# Side-chain changes in a minibinder for a universal stress protein

The target, a nucleotide-binding UspA-family protein from Halobacteriales: MYERILLPTDGSVSTDKAVEQALNLADAYGASLHVLSVVDRTIVPPDVRSDILYDELEDECADAVSDVEAAANEAGVDVETTVLRGTPHRVILDYADKNDIDCIVMGTHGRRGLDRYLLGSVTEKVVRLSEVPVLTVRMNEEE

The starting design, a 64-residue helical minibinder: SRRERILEFYLRLVEERAKSPEEYERFAARLREEAERYAGYPLNSMVYALSQVMKEFLEYVASQ

The predicted pose of the binder on its target:
């Protein structure tokens, strides 16, 4: 029985189905939803004034968790939101351990996940290293 | 928009450090191209791509 579900999100359209599944699971089990967005520290260039970039990245993460919080409130699901900085898979796994998360819900890469950070690379590392179940939500392959 | 503010931040950095208008235009064009290429991707993907152009630029300037 799940009591605390972690949903990492980056606010992209490709994670909308993961949000839906996480809400459905939380509702079905009467679980609380923890929504986490990670400001990826590893992509900030050297020799750049990072305050400007971090502010924009942090605002993006804040928007992402706020959107999910609104959906959770409309669904009557208990929700907590958090924005942290660091290496995404490490932050996700550490959060899950420290907050006694029972299940992690993550999206998989869709057809549009072609970049340096392949959508599946964070998910793959979390699946390999997690000590709790990870529910992977497959996206529409045409997206 | 956030993407436009980020692109302008990188363009300003190149403008401040470029040693000629030709050097500026070369790397500014690359920054704009990458921003457009990643317009449909998560923000982190665009920032990473722009950071790689910036790294190449800084290495180029240091070698002059």
């Amino acid at each position: 029985m799940y009591e605390r579900i972690l949903l990492p999100t980056d606010g992209s359209v490709s994670t909308d189905k993961a949000v839906e599944q996480a809400l459905n699971l939380a509702d079905a089990y009467g679980a609380s939803l923890h929504v986490l967005s990670v400001v990826d520290r590893t992509i900030v260039p050297p020799d750049v004034r990072s305050d400007i970039l971090y502010d924009e990245l942090e605002d993006e993460c804040a928007d992402a968790v706020s959107d999910v919080e609104a959906a959770a409130n409309e669904a009557g699901v208990d929700v907590e939101t958090t924005v942290l900085r660091g290496t995404p898979h490490r932050v996700i796994l550490d959060y899950a351990d420290k907050n006694d998360i029972d299940c992690i819900v993550m999206g998989t890469h869709g057809r549009r996940g072609l970049d340096r950070y392949l959508l599946g690379s964070v998910t793959e590392k979390v699946v390999r290293l997690s000590e709790v179940p990870v529910l992977t939500v497959r996206m529409n392959e045409e997206e | 928009s956030r993407r436009e503010r980020i692109l302008e931040f990188y363009l300003r950095l190149v403008e401040e450090r470029a040693k000629s208008p030709e050097e500026y235009e070369r790397f500014a064009a690359r920054l704009r191209e990458e921003a457009e290429r990643y317009a449909g991707y998560p923000l982190n993907s665009m920032v990473y791509a722009l950071s790689q152009v910036m790294k190449e630029f800084l290495e180029y300037v240091a070698s002059q």

The site on the target combined an acidic helix face (Glu56, Asp59, Glu60, Asp63), a hydrophobic stretch (Ile43, Pro45, Val48, Leu53, Leu57) and a short segment around Leu114 and Asp115. The binder met it mainly with its first and third helices and the loop before the third. Every structure and every verdict on binding here was computed, not measured. Each variant was built on, and compared with, the best design so far, the incumbent.

## L43E

The binder's Leu43, in helix 3, lay against the target's Leu57 and Glu60. The L43E variant showed far poorer predicted binding, and no reliable pose emerged. Glutamate probably both removed a hydrophobic contact and brought negative charge up to an acidic helix.

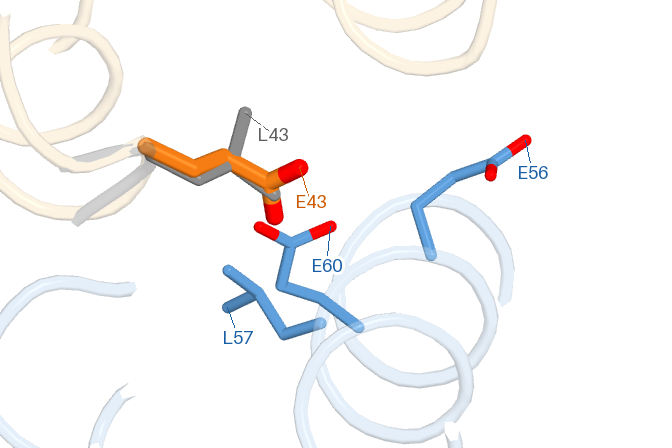
L43E overlaid on the earlier design's pose near target Glu56, Leu57 and Glu60, with the old side chain gray, the new one orange and target residues blue. The close-ups each come from a single predicted structure, whose polar contacts are dashed; the discussion ignores those that don't recur across predictions.

## Y38K

The binder's Tyr38, in helix 2, touched the target's Asp115. The predicted interaction between the target and the Y38K variant was essentially unaffected. Lysine formed no lasting contact, despite the acid nearby, so the ring had apparently contributed little. The starting design remained the incumbent.

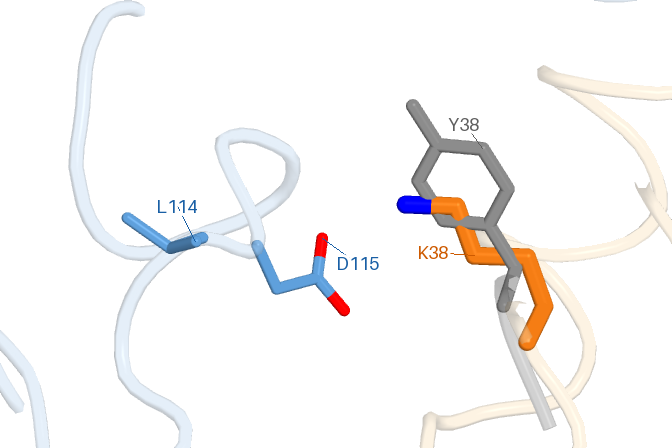
Y38K with target Leu114 and Asp115.

## N44H

The binder's Asn44, near the start of helix 3, contacted the target's Ile43. The N44H change was predicted to leave the binder better able to bind, and was carried forward. Histidine retained that contact, reached the target's Asp40 and Leu57, and hydrogen-bonded to the Asp40 backbone. Its ring probably suited a spot that offered both hydrophobic surface and a polar main chain.

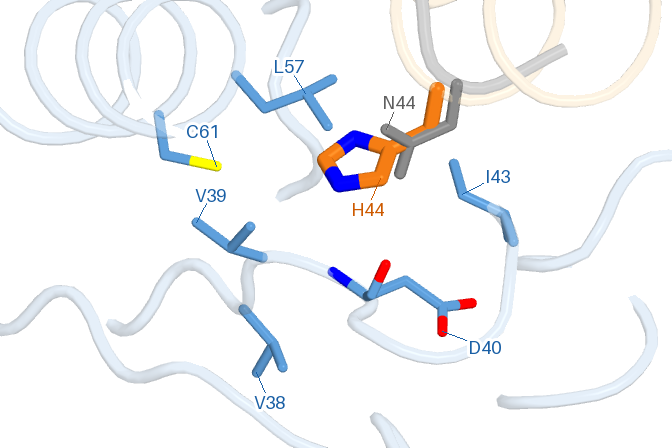
N44H among target Val38, Val39, Asp40, Ile43, Leu57 and Cys61.

## Y10F

The binder's Tyr10, in helix 1, rested on the target's Val48 and Leu53. The Y10F variant showed about the same computed binding and was not kept. Phenylalanine held on to Leu53 but not Val48, suggesting that the hydroxyl was dispensable.

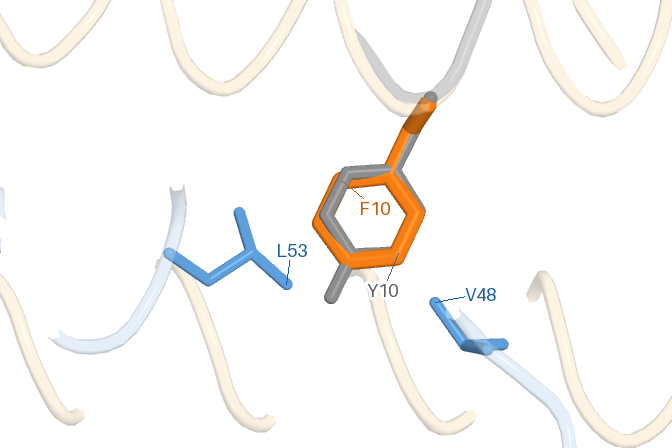
Y10F beside target Val48 and Leu53.

## I6V

A turn earlier, the binder's Ile6 met the target's Leu53 and Glu56. The modelled interaction was little affected by I6V, and the incumbent stood. Valine reached the same residues, which presumably made the missing methyl group affordable.

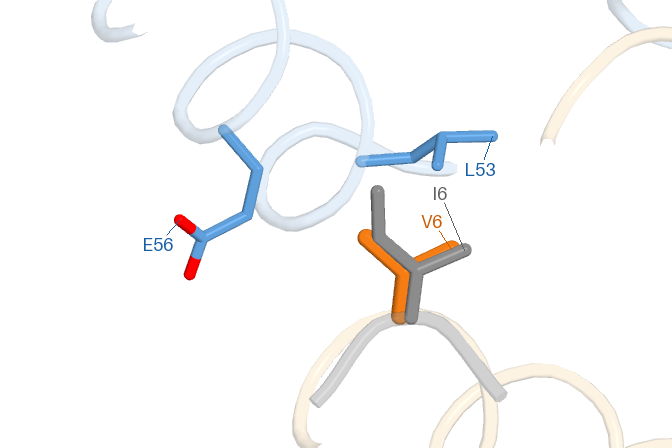
I6V against target Leu53 and Glu56.

## R12N

The binder's Arg12, also in helix 1, had no persistent contact with the target. The R12N variant was expected to be about as able to bind, and was set aside. Asparagine made no steady contact either, and small rearrangements elsewhere apparently balanced out.

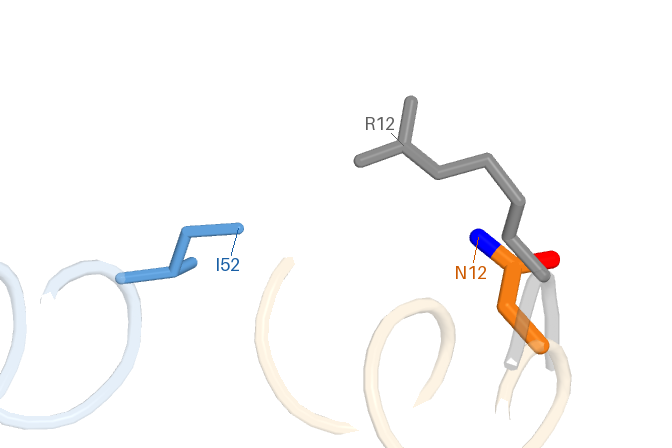
R12N with target Ile52.

## Y10N and Y41E

This variant changed the binder's Tyr10, which lay on target Val48 and Leu53, and its loop residue Tyr41, which touched target Arg112 and hydrogen-bonded to its backbone. It showed much poorer predicted binding. Asn10 only grazed Leu53, while Glu41 met the target's Leu114 and sat close to the like charge of Asp115. The binder's His44 also lost its hold on target Asp40. Lost hydrophobic contact and charge repulsion were both plausible causes, and could not be separated.

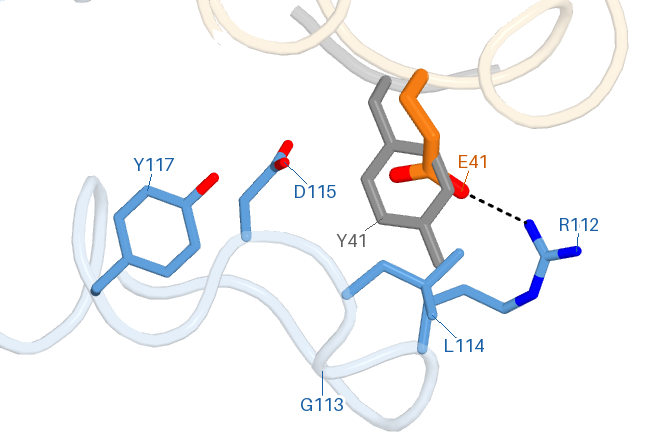
Y41E near target Arg112, Gly113, Leu114, Asp115 and Tyr117.

## L13V and P42S

The binder's Leu13, in helix 1, by now only brushed the target's Val48, and its Pro42, in the loop, sat against target Asp10 and Ser12. The predicted interaction benefited from L13V with P42S, and both changes entered the incumbent.

Val13 remained marginal. Ser42 stayed by the target's Ser12 and hydrogen-bonded to Asp115 through both side chain and backbone. Proline has neither a hydroxyl nor an amide hydrogen to offer, so serine was the more obvious explanation, though neither change was tested alone. The binder's Arg17 also gained a hydrogen bond to the backbone of target Asp47.

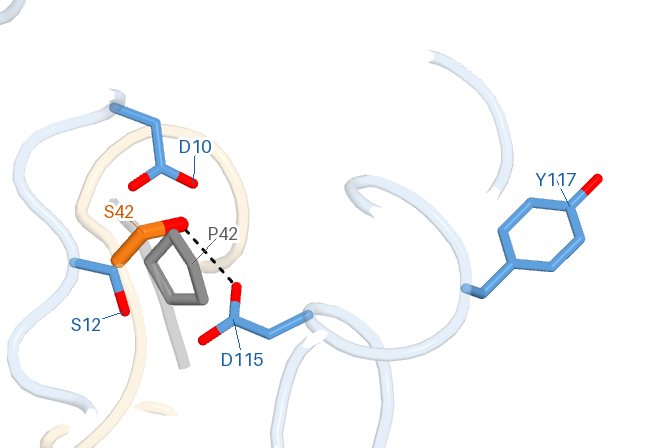
P42S with target Asp10, Ser12, Asp115 and Tyr117.

## Y10F on the L13V/P42S background

In the new incumbent, the binder's Tyr10 touched only the target's Leu53. Y10F was predicted to leave the binder just as able to bind, and was not adopted. Phenylalanine made the same contact, again implying that the ring could do without its hydroxyl.

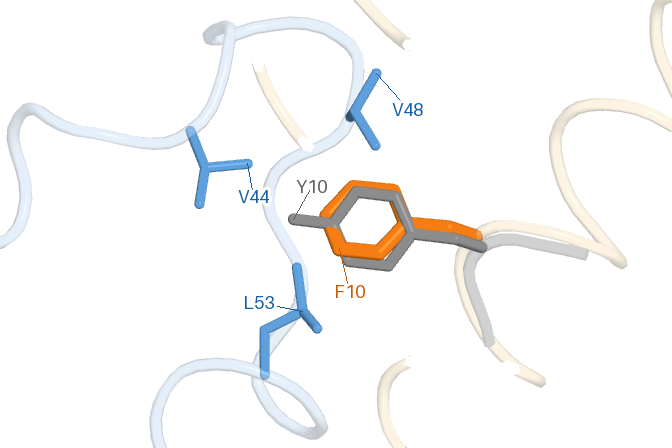
Y10F near target Val44, Val48 and Leu53.

## Y41E and S51N

The binder's Tyr41 now lay against target Arg112 and Asp115. Its Ser51, in helix 3, hydrogen-bonded to the backbone of target Ile43 and touched Pro45. The Y41E/S51N variant showed far poorer computed binding.

Asn51 preserved the serine's interactions, whereas Glu41 lost Arg112 and again crowded the negative charge of Asp115. With both Y41E variants faring badly, repulsion was the leading suspect, although that change was never isolated.

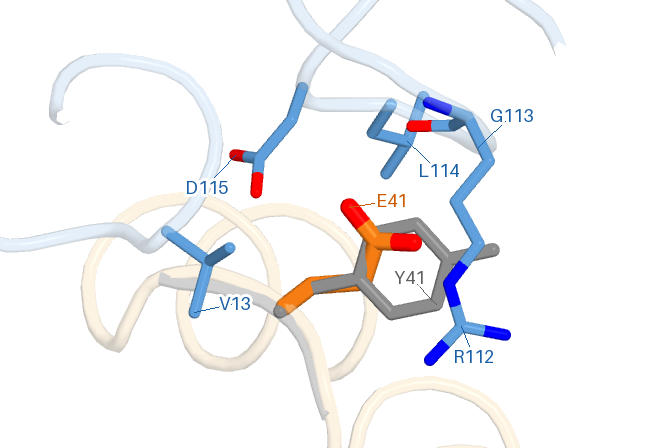
Y41E near target Val13, Arg112, Gly113, Leu114 and Asp115.

## E15R

The binder's Glu15, in helix 1, made no lasting contact with the target. The predicted interaction was essentially unaffected by E15R, and the incumbent stayed. Arginine found no partner either, so the charge reversal was probably too remote to exploit the target's acidity.

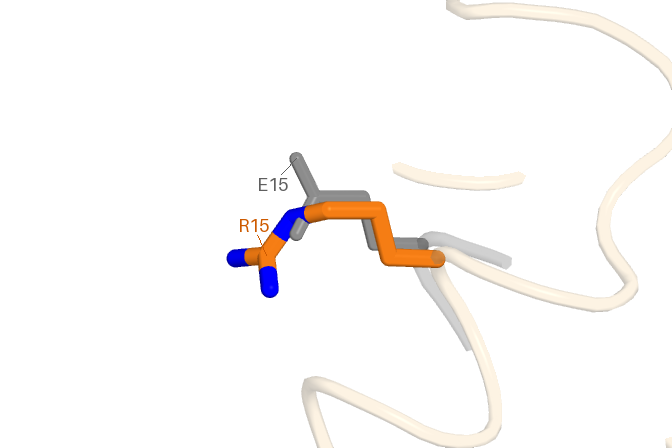
E15R, with no target residue close enough to be drawn.

## F9M

The binder's Phe9, in helix 1, lay across the target's Ser50 and Leu53. F9M was expected to leave the binder less able to bind. Methionine touched the target's Ile52 and Leu53 but left Ser50, and the neighboring binder Tyr10 slipped from Leu53 to Val48. A flexible chain may have covered this patch less well than a broad, rigid ring.

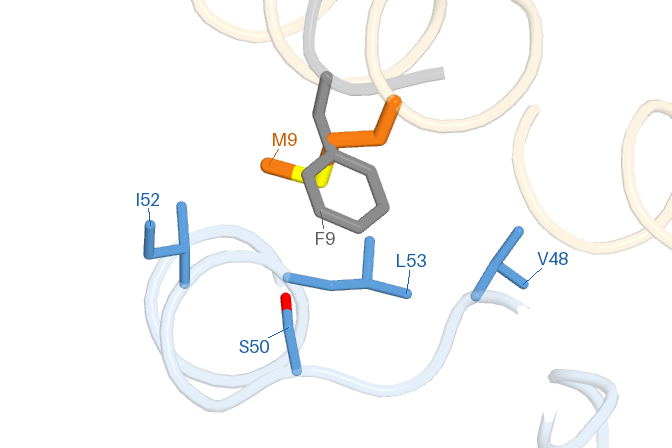
F9M among target Val48, Ser50, Ile52 and Leu53.

## F9Y

The same binder Phe9, against target Ser50 and Leu53, was next replaced with tyrosine. The F9Y variant showed about the same predicted binding and was not retained. Tyr9 kept those contacts, added the target's Ile52 and hydrogen-bonded to the backbone of Val48. The extra bond brought no evident gain, which, together with the methionine result, suggested that the ring was what counted.

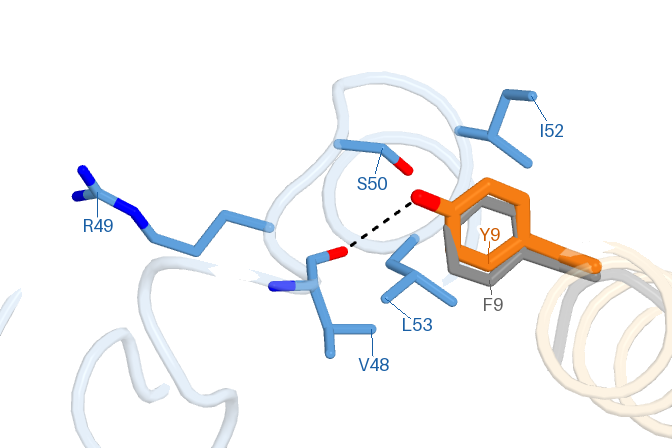
F9Y among target Val48, Arg49, Ser50, Ile52 and Leu53.

## R5E

The binder's Arg5, in helix 1, formed a salt bridge with the target's Glu56. The modelled interaction suffered with R5E. Glu5 faced that same carboxylate, and the binder's Arg2 lost its salt bridges to target Glu56 and Glu60. Repulsion seemed to have unsettled the surrounding charge network.

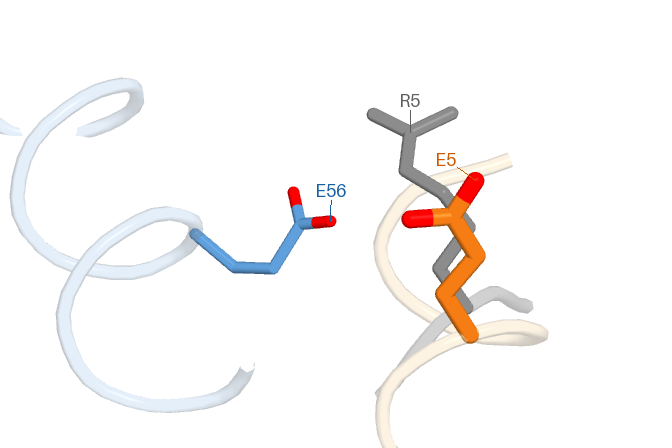
R5E next to target Glu56.

## M46F

The binder's Met46, in helix 3, had no stable contact with the target. M46F was predicted to leave the binder better able to bind, and joined the incumbent. Phenylalanine made no steady contact either, but the binder's Phe9, Tyr10 and Tyr41 picked up target Ile52, Val48 and Leu114, respectively. Altered packing within the binder might have repositioned them, though the contacts did not establish a cause.

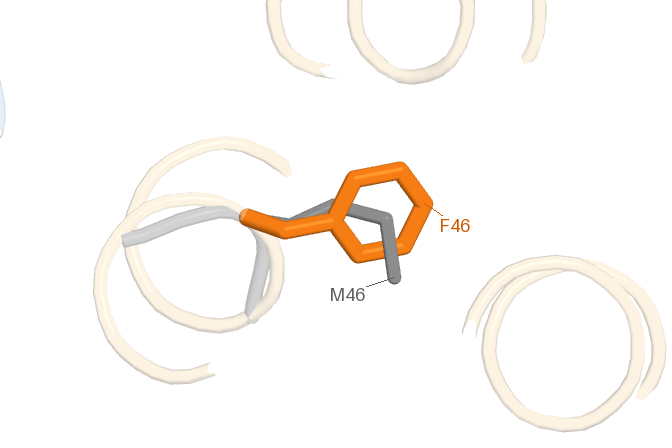
M46F, with no target residue near enough to be drawn.

## R2L

The binder's Arg2, at the start of helix 1, lay along target Glu56, Asp59 and Glu60, and formed salt bridges with Glu56, Glu60 and Asp63. The R2L variant showed much poorer predicted binding, and could not be placed on the target with confidence. Leucine cannot pair with carboxylates, so the change probably removed an electrostatic anchor.

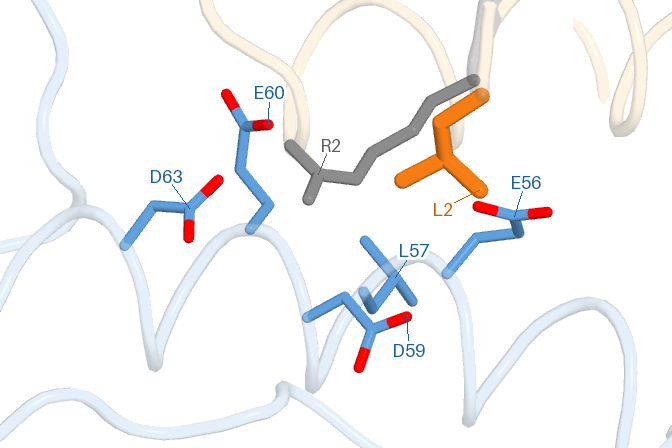
R2L overlaid on the earlier design's pose beside target Glu56, Leu57, Asp59, Glu60 and Asp63.

## R2I and I6V

Here the binder's Arg2, paired with the target's acidic helix, was changed together with Ile6, which touched target Leu53 and Glu56. The computed interaction suffered greatly. Ile2 retained only a contact with Glu56, Val6 scarcely reached Leu53, and the binder's Phe9 came away from target Ile52 and Leu53. Since I6V alone had been tolerated in an earlier incumbent and R2L had been so costly, losing the arginine was probably the main cause.

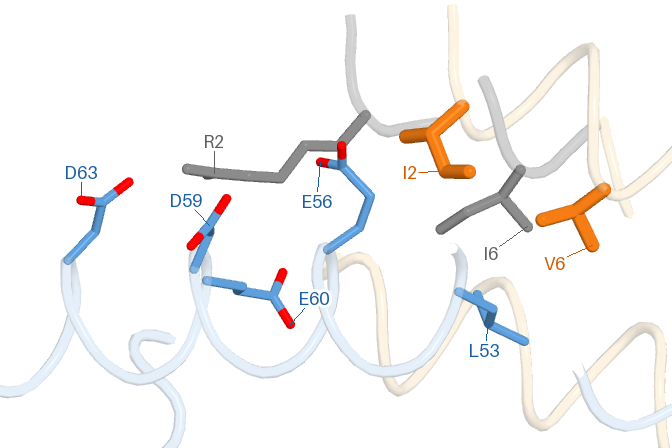
R2I and I6V with target Leu53, Glu56, Asp59, Glu60 and Asp63.

## Y38I and S42G

The binder's Tyr38 now touched the target's Leu114, while its Ser42 hydrogen-bonded to target Asp115. The Y38I/S42G variant was expected to be less able to bind. Ile38 made no consistent contact, and Gly42 gave up the bonds to Asp115, merely skimming the target's Ser12. The earlier tolerance of Y38K pointed toward the lost serine, but the two changes were not tested separately.

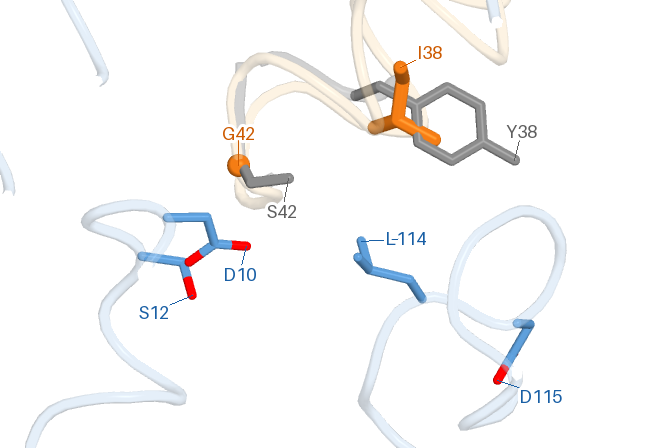
Y38I and S42G near target Asp10, Ser12, Leu114 and Asp115.

## What the predictions favored

The best design overall carried L13V, P42S, N44H and M46F. Its predicted binding was far better than the starting design's, and its interface was modelled with confidence.

The final sequence: SRRERILEFYLRVVEERAKSPEEYERFAARLREEAERYAGYSLHSFVYALSQVMKEFLEYVASQ

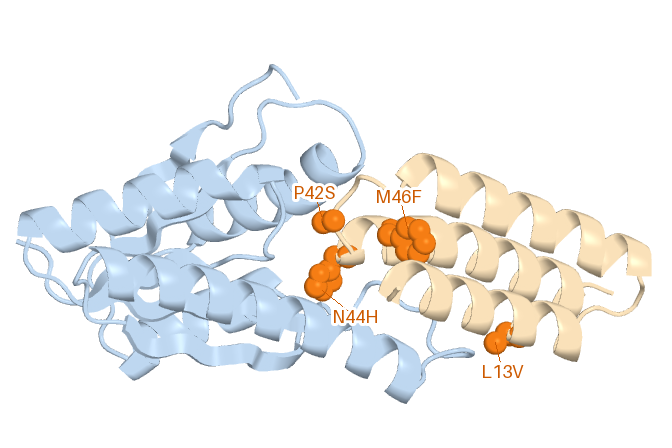
The whole final complex, with the target pale blue, the binder pale orange and side chains that differ from the start as orange spheres.

Against the target's acidic helix, the predictions favored arginine at binder positions 2 and 5. Over the hydrophobic stretch, they favored aromatic rings at binder positions 9 and 10, either phenylalanine or tyrosine, with isoleucine or valine at 6 and leucine at 43 against target Leu57.

Around the binder's loop, the preferred arrangement was tyrosine at 41, a hydrogen-bond donor such as serine at 42 facing target Asp115, and histidine at 44 reaching the backbone of target Val38 and Asp40. Phenylalanine at binder position 46 helped the prediction, apparently indirectly, while positions 12, 15 and 38 tolerated the single changes tried.

The predictions argued against a hydrophobic replacement for the binder's Arg2 and against methionine at position 9. They also argued against placing glutamate beside the target's own acids, at binder positions 5 and 43 and probably at 41.